User: The target is a DUF2442 domain-containing protein from unclassified Spirochaetota.

Target sequence: MLKIKDIKWVNGYKIKVLFDGNNEKICDLSDFLEKGDFVELKDISLFKQFRNTGLSIEWPNELDLSSDTLFYIGN

Starting nanobody, numbered sequentially along the chain: QVQLQESGGGLVQPGGSLRLSCAASGFISKSAEFRWYRQAPGEEREFVAFINNGFGITNYADSVKGRFTISRDNGKNTLYLQMNSLKPEDTAVYFCVATLRRSRHSWGQGTQVTVSS

Predicted complex (target, then binder):
Amino acid sequence: MLKIKDIKWVNGYKIKVLFDGNNEKICDLSDFLEKGDFVELKDISLFKQFRNTGLSIEWPNELDLSSDTLFYIGN
Amino acid sequence: QVQLQESGGGLVQPGGSLRLSCAASGFISKSAEFRWYRQAPGEEREFVAFINNGFGITNYADSVKGRFTISRDNGKNTLYLQMNSLKPEDTAVYFCVATLRRSRHSWGQGTQVTVSS
């Protein structure tokens, strides 16, 4: 799995993910917030409380997305 | 505490088809991801297919694109791998893998697929 070097909030539900090897992608998570447990992240203050686990992004409500998922959805 | 049990392996002729199943039990989050890996005798484990459960994102190894399809049962913790146009080089033990929080992997026991005349 790709290592995540850094994650920064951009605006709205977009984050910028710096992967190992200086690969950088913008991930728009808006569509992921339409269903299931991820709906809770529509609260933008909760959304912004993410942390980098090295191989995933994680939120305080115990939701996460793997580095592979972020890589596949990022531009 | 995710437990994975593969089934559906067996002996099949070249050009044939098999459908592998993976029953997952225990804690499964909405962000759960599933993978199939395979291992031929004397080789390293090889990535086969990926699905992100909630988002319909799939990815495949180049060697299986167009022949294999990963999918999931509606509302169930059951994962499938449909394998079509099987070749002798697809012979391997196939493993179901769940990716848990912080990208920890939980592995099934494996099911043998043998493609031979």

Expert: All structures and outcomes here are model predictions, untested by experiment.

User: Does the nanobody mutation Arg35Asn sacrifice binding strength?

Expert: Yes, predicted strength is sacrificed. Arg35, in CDR1, forms a salt bridge with target Asp68, whereas the variant has no reliable placement on the target. Asparagine is neutral and much shorter, so it probably cannot replace that charge pairing. The starting design remains the template for further mutations.

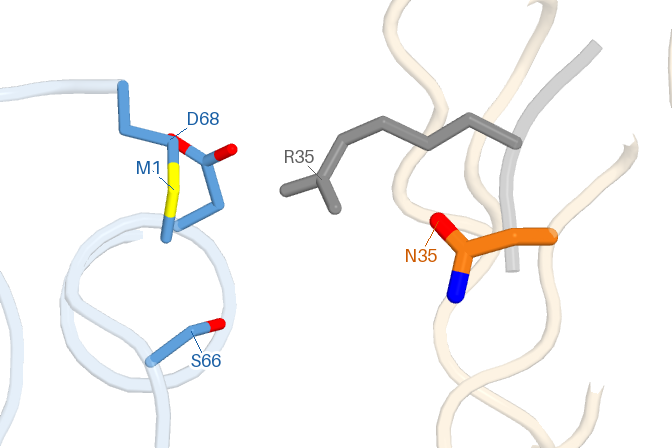
Arg35Asn near target Met1, Ser66 and Asp68, with the old side chain gray, the new one orange and target residues blue. Only one of the repeated predictions is pictured each time, with dashes for its possible hydrogen bonds; the description keeps to bonds found in a majority of the models.

User: Tell me whether the Phe50Ile variant gains or loses affinity for the target.

Expert: It loses predicted affinity. Phe50, in CDR2, rests against Tyr72 in a target helix; with isoleucine, the binding arrangement becomes uncertain. Isoleucine is still hydrophobic, so the likely problem is replacing a broad, flat ring with a smaller, branched shape.

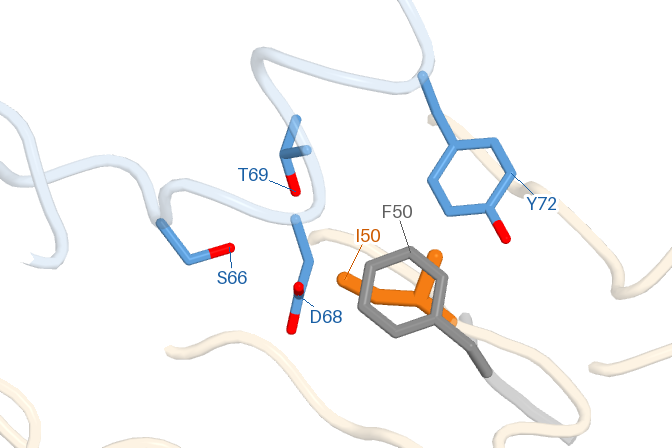
Phe50Ile beside target Asp68, Thr69 and Tyr72.

User: Might the Phe50Gln variant be expected to bind the target more poorly?

Expert: Yes, poorer binding is expected, again without a dependable structure. Glutamine's flexible, polar side chain is presumably a poor substitute for the ring against target Tyr72. The template keeps Phe50.

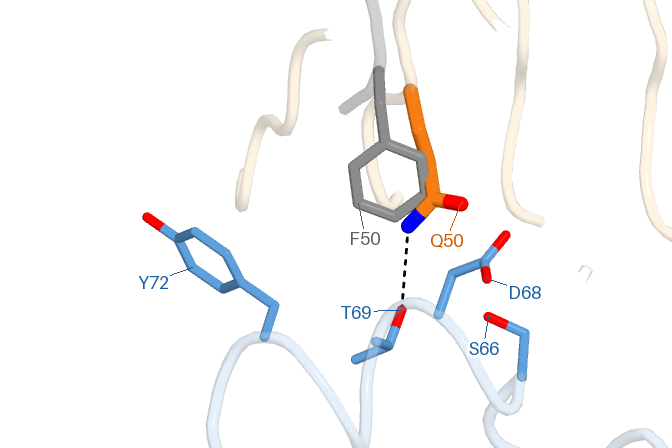
Phe50Gln with target Ser66, Asp68, Thr69 and Tyr72.

User: Do Ser31Asn and Arg101Gly together sacrifice binding strength?

Expert: Yes, the modelled binding weakens. Ser31, in CDR1, only grazes target Phe38, while Arg101, in CDR3, forms a salt bridge with target Glu58 and lies against Glu62. The variant enlarges the first side chain and removes the second, but its placement is too uncertain to show which matters. Neither is adopted.

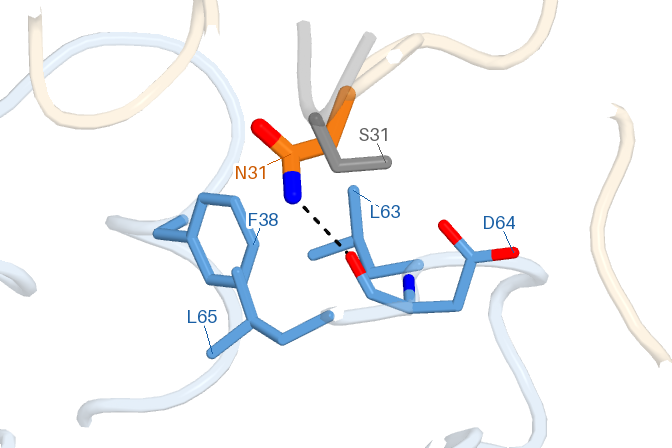
Ser31Asn near target Phe38, Leu63, Asp64 and Leu65.

User: Tell me whether the variant with Phe55Leu and Ile57Arg gains or loses affinity.

Expert: It is predicted to lose affinity. In the template's CDR2, Phe55 meets target Phe32 and Phe38, and Ile57 meets target Phe32, Tyr72 and Ile73. The variant yields no trustworthy complex. Removing a ring and introducing a charge could each disturb this hydrophobic cluster.

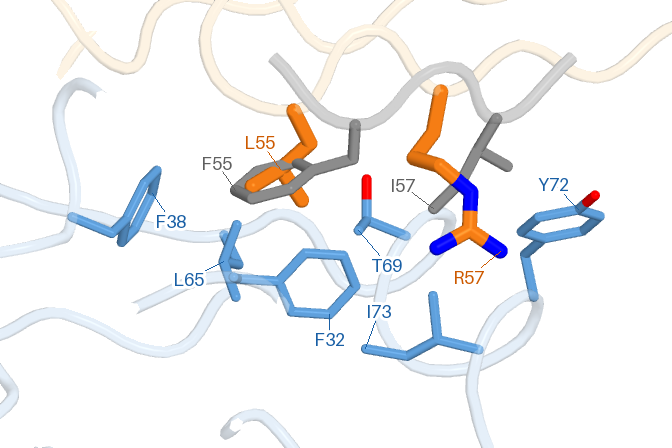
Phe55Leu and Ile57Arg among target Phe32, Phe38, Tyr72 and Ile73.

User: Might the Glu33Ser variant be expected to bind more poorly?

Expert: Yes, it should bind less well. Glu33, in CDR1, hydrogen-bonds to target Ser66 and Thr69, and with serine the model settles on no convincing arrangement. Serine can form hydrogen bonds too, but probably lacks the reach to join those two hydroxyls.

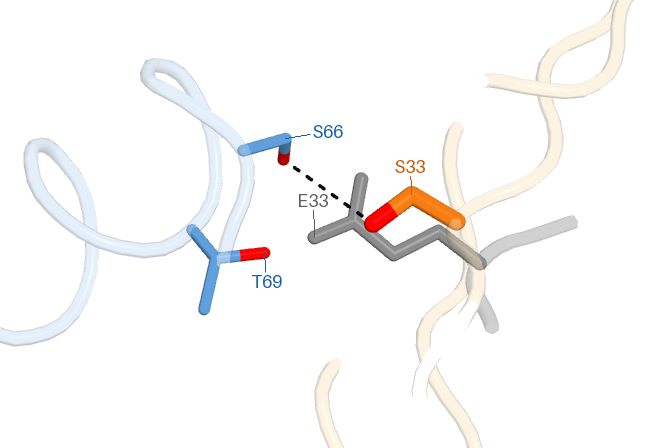
Glu33Ser opposite target Ser66 and Thr69.

User: Does Glu33Leu sacrifice binding strength?

Expert: Yes, predicted strength falls, and the placement is again unreliable. Leucine is nearer glutamate's size but offers no hydrogen-bond acceptor to target Ser66 or Thr69. The two substitutions suggest that this position needs both length and polarity, so Glu33 stays.

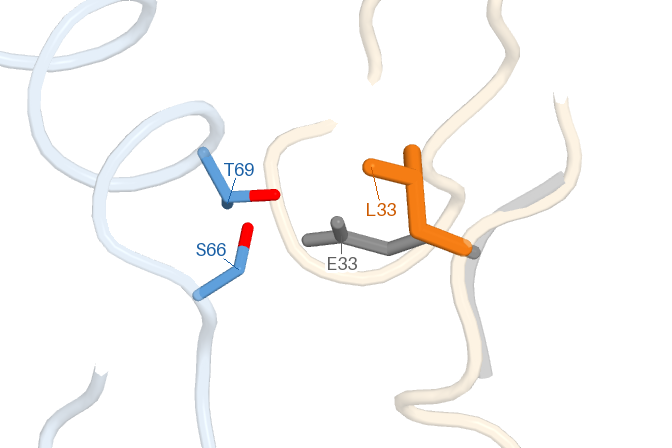
Glu33Leu, overlaid on the template's pose, with target Ser66 and Thr69.

User: Tell me whether combining Ser31Ile, Phe55Glu and Arg102Ile gains or loses affinity.

Expert: It loses affinity in the predictions. The template's Ser31 brushes target Phe38, and Phe55 sits against target Phe32 and Phe38. Arg102, in CDR3, forms a salt bridge with target Glu58 and a backbone hydrogen bond to Asp64, though it lies near the target's similarly charged Arg51.

The variant's contacts cannot be established. Placing a carboxylate among aromatic rings and leaving Glu58 without this polar partner are both plausible costs. The template is unchanged.

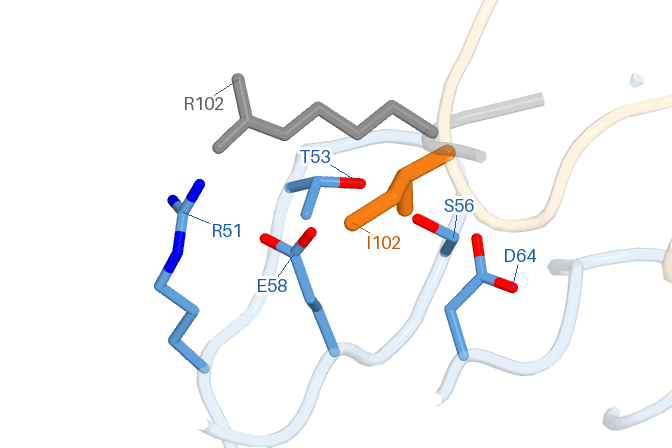
Arg102Ile, overlaid on the template's pose, near target Arg51, Glu58 and Asp64.

User: Might the variant with Glu33Leu and Arg102Ser be expected to bind more poorly?

Expert: Yes, weaker binding is expected, with no well-defined complex. It gives up the side chains that hydrogen-bond to target Ser66 and Thr69 and pair with target Glu58. Glu33Leu is already unfavorable alone, so we learn only that serine at nanobody position 102 does not rescue it.

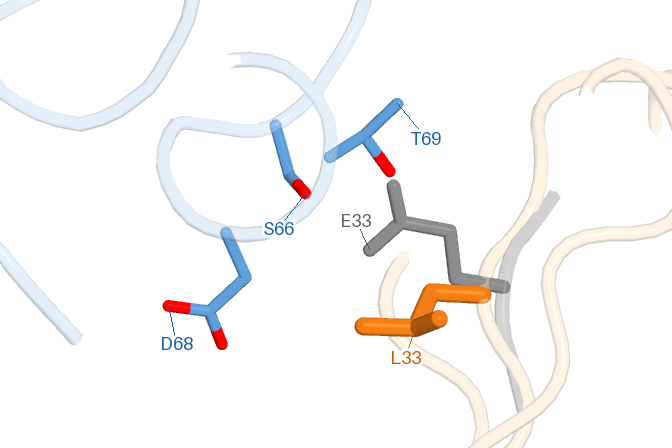
Glu33Leu, overlaid on the template's pose, beside target Ser66, Asp68 and Thr69.

User: Do Gly54Met, Thr99Tyr and Arg102His sacrifice binding strength?

Expert: No, predicted strength improves. Gly54 in CDR2 and Thr99 in CDR3 have no consistent contact with the target. Now Met54 lies against target Lys35 and Phe38, while Tyr99 covers target Asp64 and Ser66 and hydrogen-bonds to Asp64. His102 exchanges the salt bridge to target Glu58 for a hydrogen bond and close packing, keeps the backbone bond to Asp64, and drops the like-charge encounter with Arg51. The nanobody's Lys30 also gains a salt bridge with target Asp37.

Broader coverage and less repulsion could both help, though no mutation can be credited individually. This variant becomes the template.

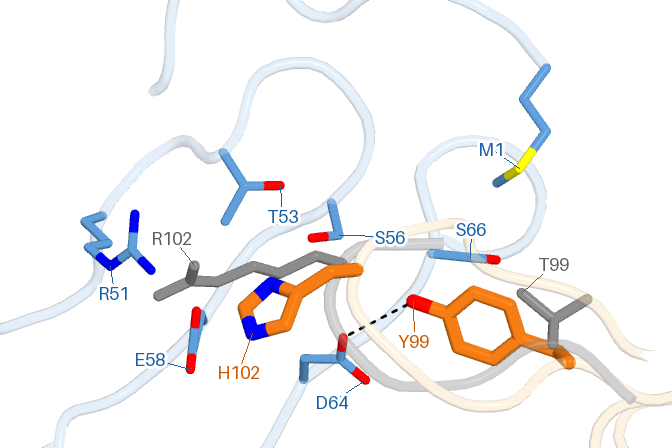
Arg102His and Thr99Tyr with target Arg51, Glu58, Asp64 and Ser66.

User: Tell me whether the Tyr99Asp variant gains or loses affinity.

Expert: Its computed affinity drops. Tyrosine's hydrogen bond and packing at target Asp64 disappear, and aspartate only skims target Met1 and Ser66. Although the nanobody's Arg35 gains contact with Met1, its Phe50 loses contact with target Tyr72, Ile57 loses target Ile73, and Asn59 loses a hydrogen bond to Tyr72. A short, negative side chain probably suits the neighborhood of acidic Asp64 poorly, so Tyr99 stays.

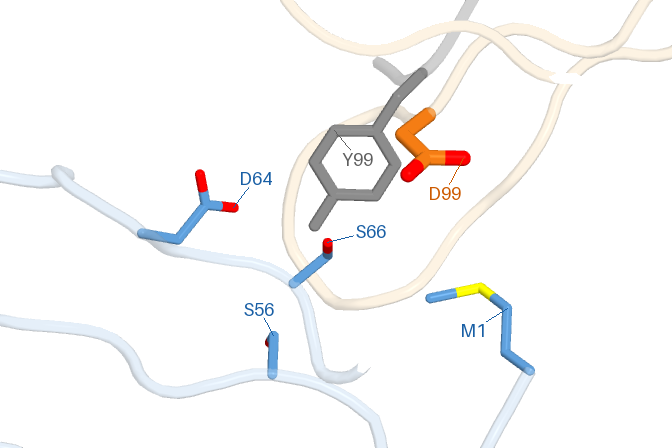
Tyr99Asp near target Met1, Asp64 and Ser66.

User: Might the variant with Arg101Gly and His105Tyr be expected to bind more poorly?

Expert: No; it should bind far better. Gly101 gives up the salt bridge with target Glu58 and makes only glancing contact with Asp64. Further along CDR3, His105 touches target Met1, whereas Tyr105 reaches both Met1 and Leu55. The nanobody's framework Tyr37 also meets Met1, His102 gains contact with target Glu62, and Ser103 gains a hydrogen bond to the backbone of target Thr53. Asn59 loses its hydrogen bond to target Tyr72.

Tyrosine may cover the hydrophobic patch better while glycine lets the loop settle, but their contributions are not separated. Arg101Gly also appears in the earlier, weaker variant with Ser31Asn, so its setting seems to matter. Both mutations enter the template.

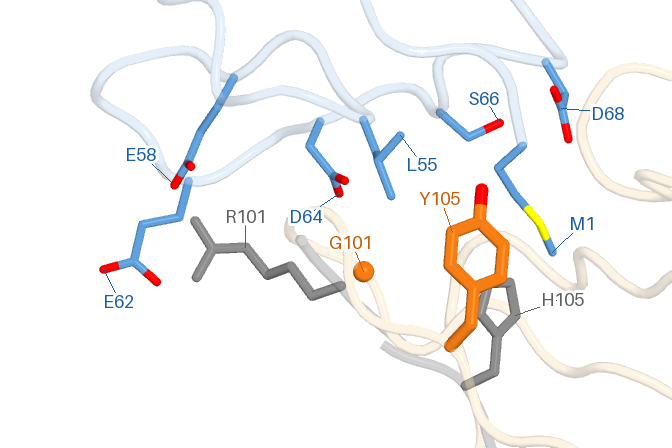
His105Tyr and Arg101Gly with target Met1, Leu55, Glu58 and Asp64.

User: Do Arg35Ser, Asn52Ser and Tyr105Arg sacrifice binding strength?

Expert: Yes, a great deal of predicted strength is lost. Ser35 lacks arginine's salt bridge and packing with target Asp68, and Ser52, in CDR2, loses a faint contact with target Thr69. Arg105 still touches target Met1 but no longer Leu55. The nanobody's Tyr37 leaves Met1, and Ser103 loses its hydrogen bonds to the backbone of target Thr53 and Leu55.

New contacts from Tyr99 to Met1 and from His102 to the backbone of target Glu62 apparently do not compensate. The losses in CDR1 and CDR3 could both contribute, and the template stands.

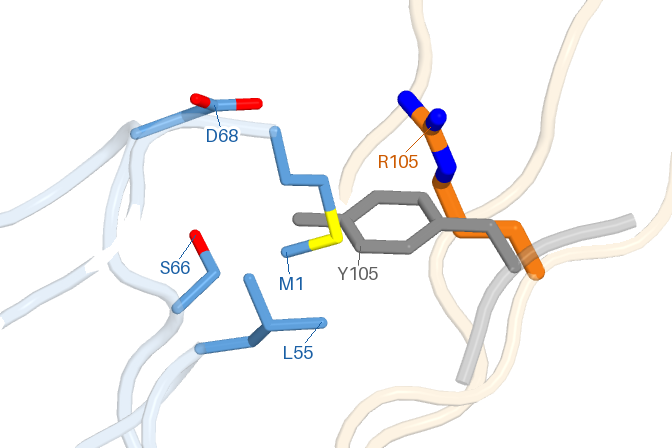
Tyr105Arg beside target Met1, Leu55, Ser66 and Asp68.

User: Tell me whether Phe50Ile gains or loses affinity on the current template.

Expert: It loses much of its predicted affinity. Phe50 now lies against target Asp68, Thr69 and Tyr72, and isoleucine again leaves the complex unresolved. The improvements elsewhere do not seem to make this ring dispensable.

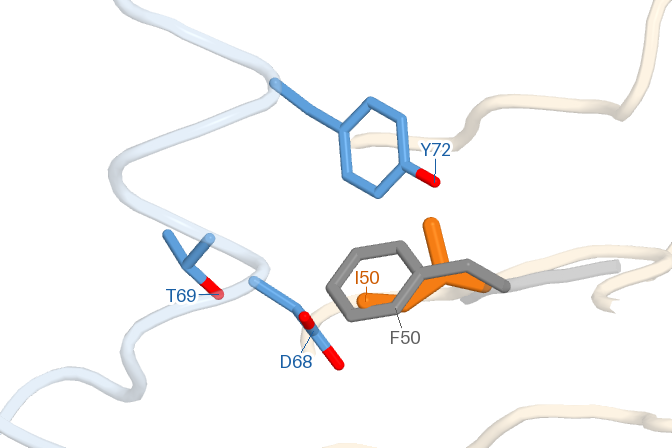
Phe50Ile against target Asp68, Thr69 and Tyr72.

User: Might the variant with Lys30Leu, Phe50Trp and Phe55Ile be expected to bind more poorly?

Expert: Yes, much poorer binding is expected. Position 30, in CDR1, now has no lasting target contact with either side chain. Trp50 keeps target Thr69 and Tyr72 but loses Asp68. Phe55 touches target Phe32, Lys35, Phe38 and Leu65, while Ile55 reaches only the first two.

The nanobody's Asn52 gains a hydrogen bond to target Thr69 and Met54 meets target Phe32, but Ile57 loses Phe32, and Ser103 loses its bonds to the backbone of target Thr53 and Leu55. A poorer hydrophobic fit is plausible, though no single mutation can be blamed. None is kept.

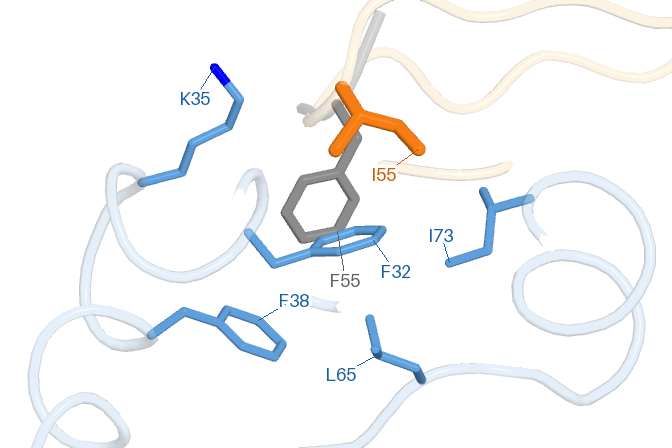
Phe55Ile among target Phe32, Lys35, Phe38 and Leu65.

User: Do Phe50Pro and Phe55Tyr sacrifice binding strength?

Expert: Yes, modelled strength falls sharply, and no credible arrangement emerges. Proline removes the aromatic ring from target Asp68, Thr69 and Tyr72 and may distort the nanobody's backbone. Tyrosine adds a hydroxyl near target Phe32, Phe38 and Leu65. Since proline could account for the loss, tyrosine's own effect remains unknown. The template keeps both phenylalanines.

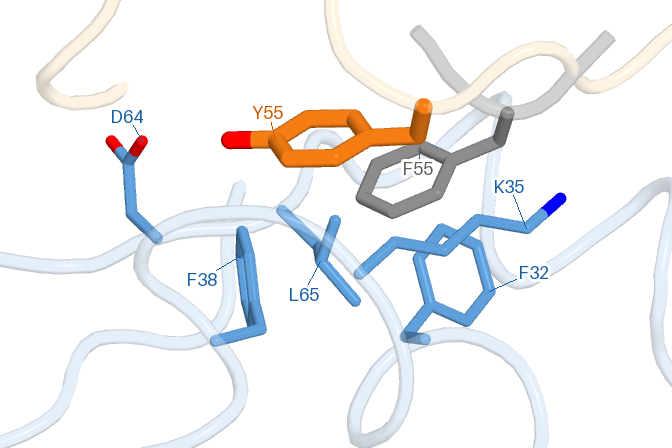
Phe55Tyr near target Phe32, Lys35, Phe38 and Leu65.

User: Tell me whether the Tyr105Trp variant gains or loses affinity.

Expert: It suffers a large predicted loss. Tryptophan keeps contact with target Met1 but not Leu55. The nanobody's Tyr37 loses Met1, Tyr99 trades its packing against target Asp64 for Met1, and Ser103 loses its bond to the backbone of target Thr53. The bulkier ring system seems to unsettle its neighbors, so Tyr105 stays.

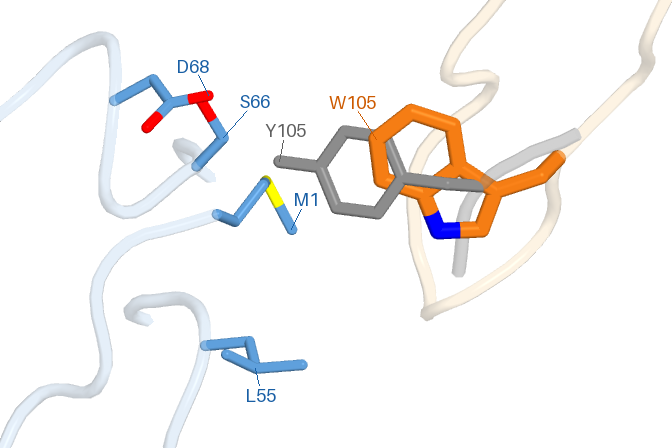
Tyr105Trp beside target Met1 and Leu55.

User: Might the Asn53Phe variant be expected to bind more poorly?

Expert: No; it should bind better. Neither asparagine nor phenylalanine at this CDR2 position touches the target consistently, so the contacts do not explain the gain. An indirect effect on the loop is possible. The mutation is carried forward.

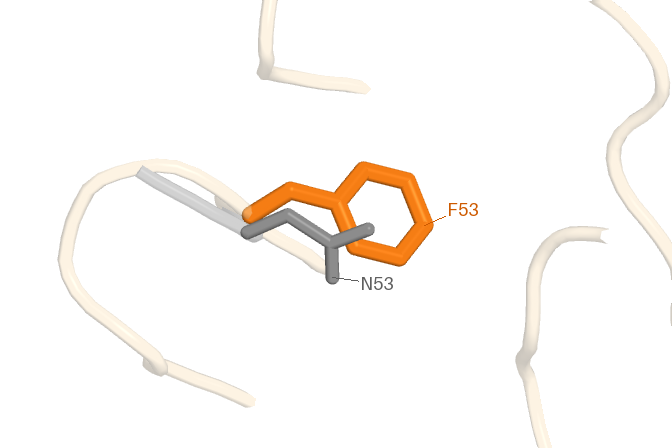
Asn53Phe, with no target residue close enough to be drawn.

User: Which design is best overall, and what does this target want from a binder?

Expert: The best carries Asn53Phe, Gly54Met, Thr99Tyr, Arg101Gly, Arg102His and His105Tyr. It has a confidently modelled interface and is predicted to bind far better than the starting nanobody.

Final sequence: QVQLQESGGGLVQPGGSLRLSCAASGFISKSAEFRWYRQAPGEEREFVAFINFMFGITNYADSVKGRFTISRDNGKNTLYLQMNSLKPEDTAVYFCVAYLGHSRYSWGQGTQVTVSS

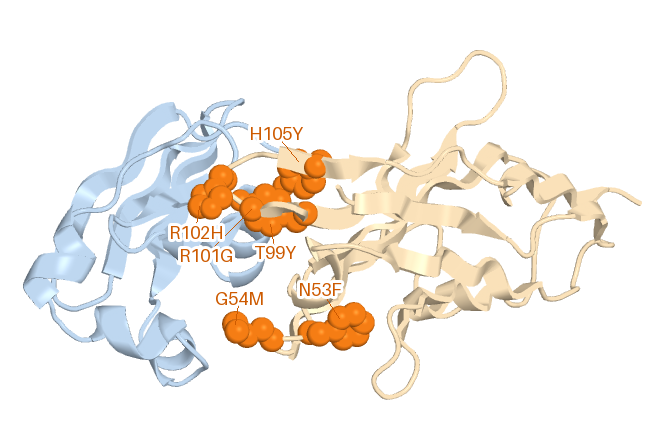
The whole final complex, with the target pale blue, the nanobody pale orange and side chains that differ from the start as orange spheres.

The predictions favor a hydrophobic CDR2, with Phe50 against target Thr69 and Tyr72, and Met54, Phe55 and Ile57 covering the patch around target Phe32, Phe38, Leu65 and Ile73. Phe53 helps without direct contact. In CDR1, they favor long, charged side chains: Glu33 for target Ser66 and Thr69, and Arg35 for target Asp68.

In CDR3, they favor Tyr99 at target Asp64 and Ser66, His102 at target Glu58 and Glu62, and Tyr105 over target Met1 and Leu55, alongside Gly101. Ser103 supplies hydrogen bonds to target Thr53, Leu55 and Ser56, although its side chain is never varied.

Single mutations argue against shortening the nanobody's Glu33 or Arg35, making position 33 nonpolar, removing the ring at 50, placing aspartate at 99, or enlarging 105 to tryptophan. Combined mutations suggest, less firmly, keeping Phe55 and avoiding charges at 55, 57 and 105.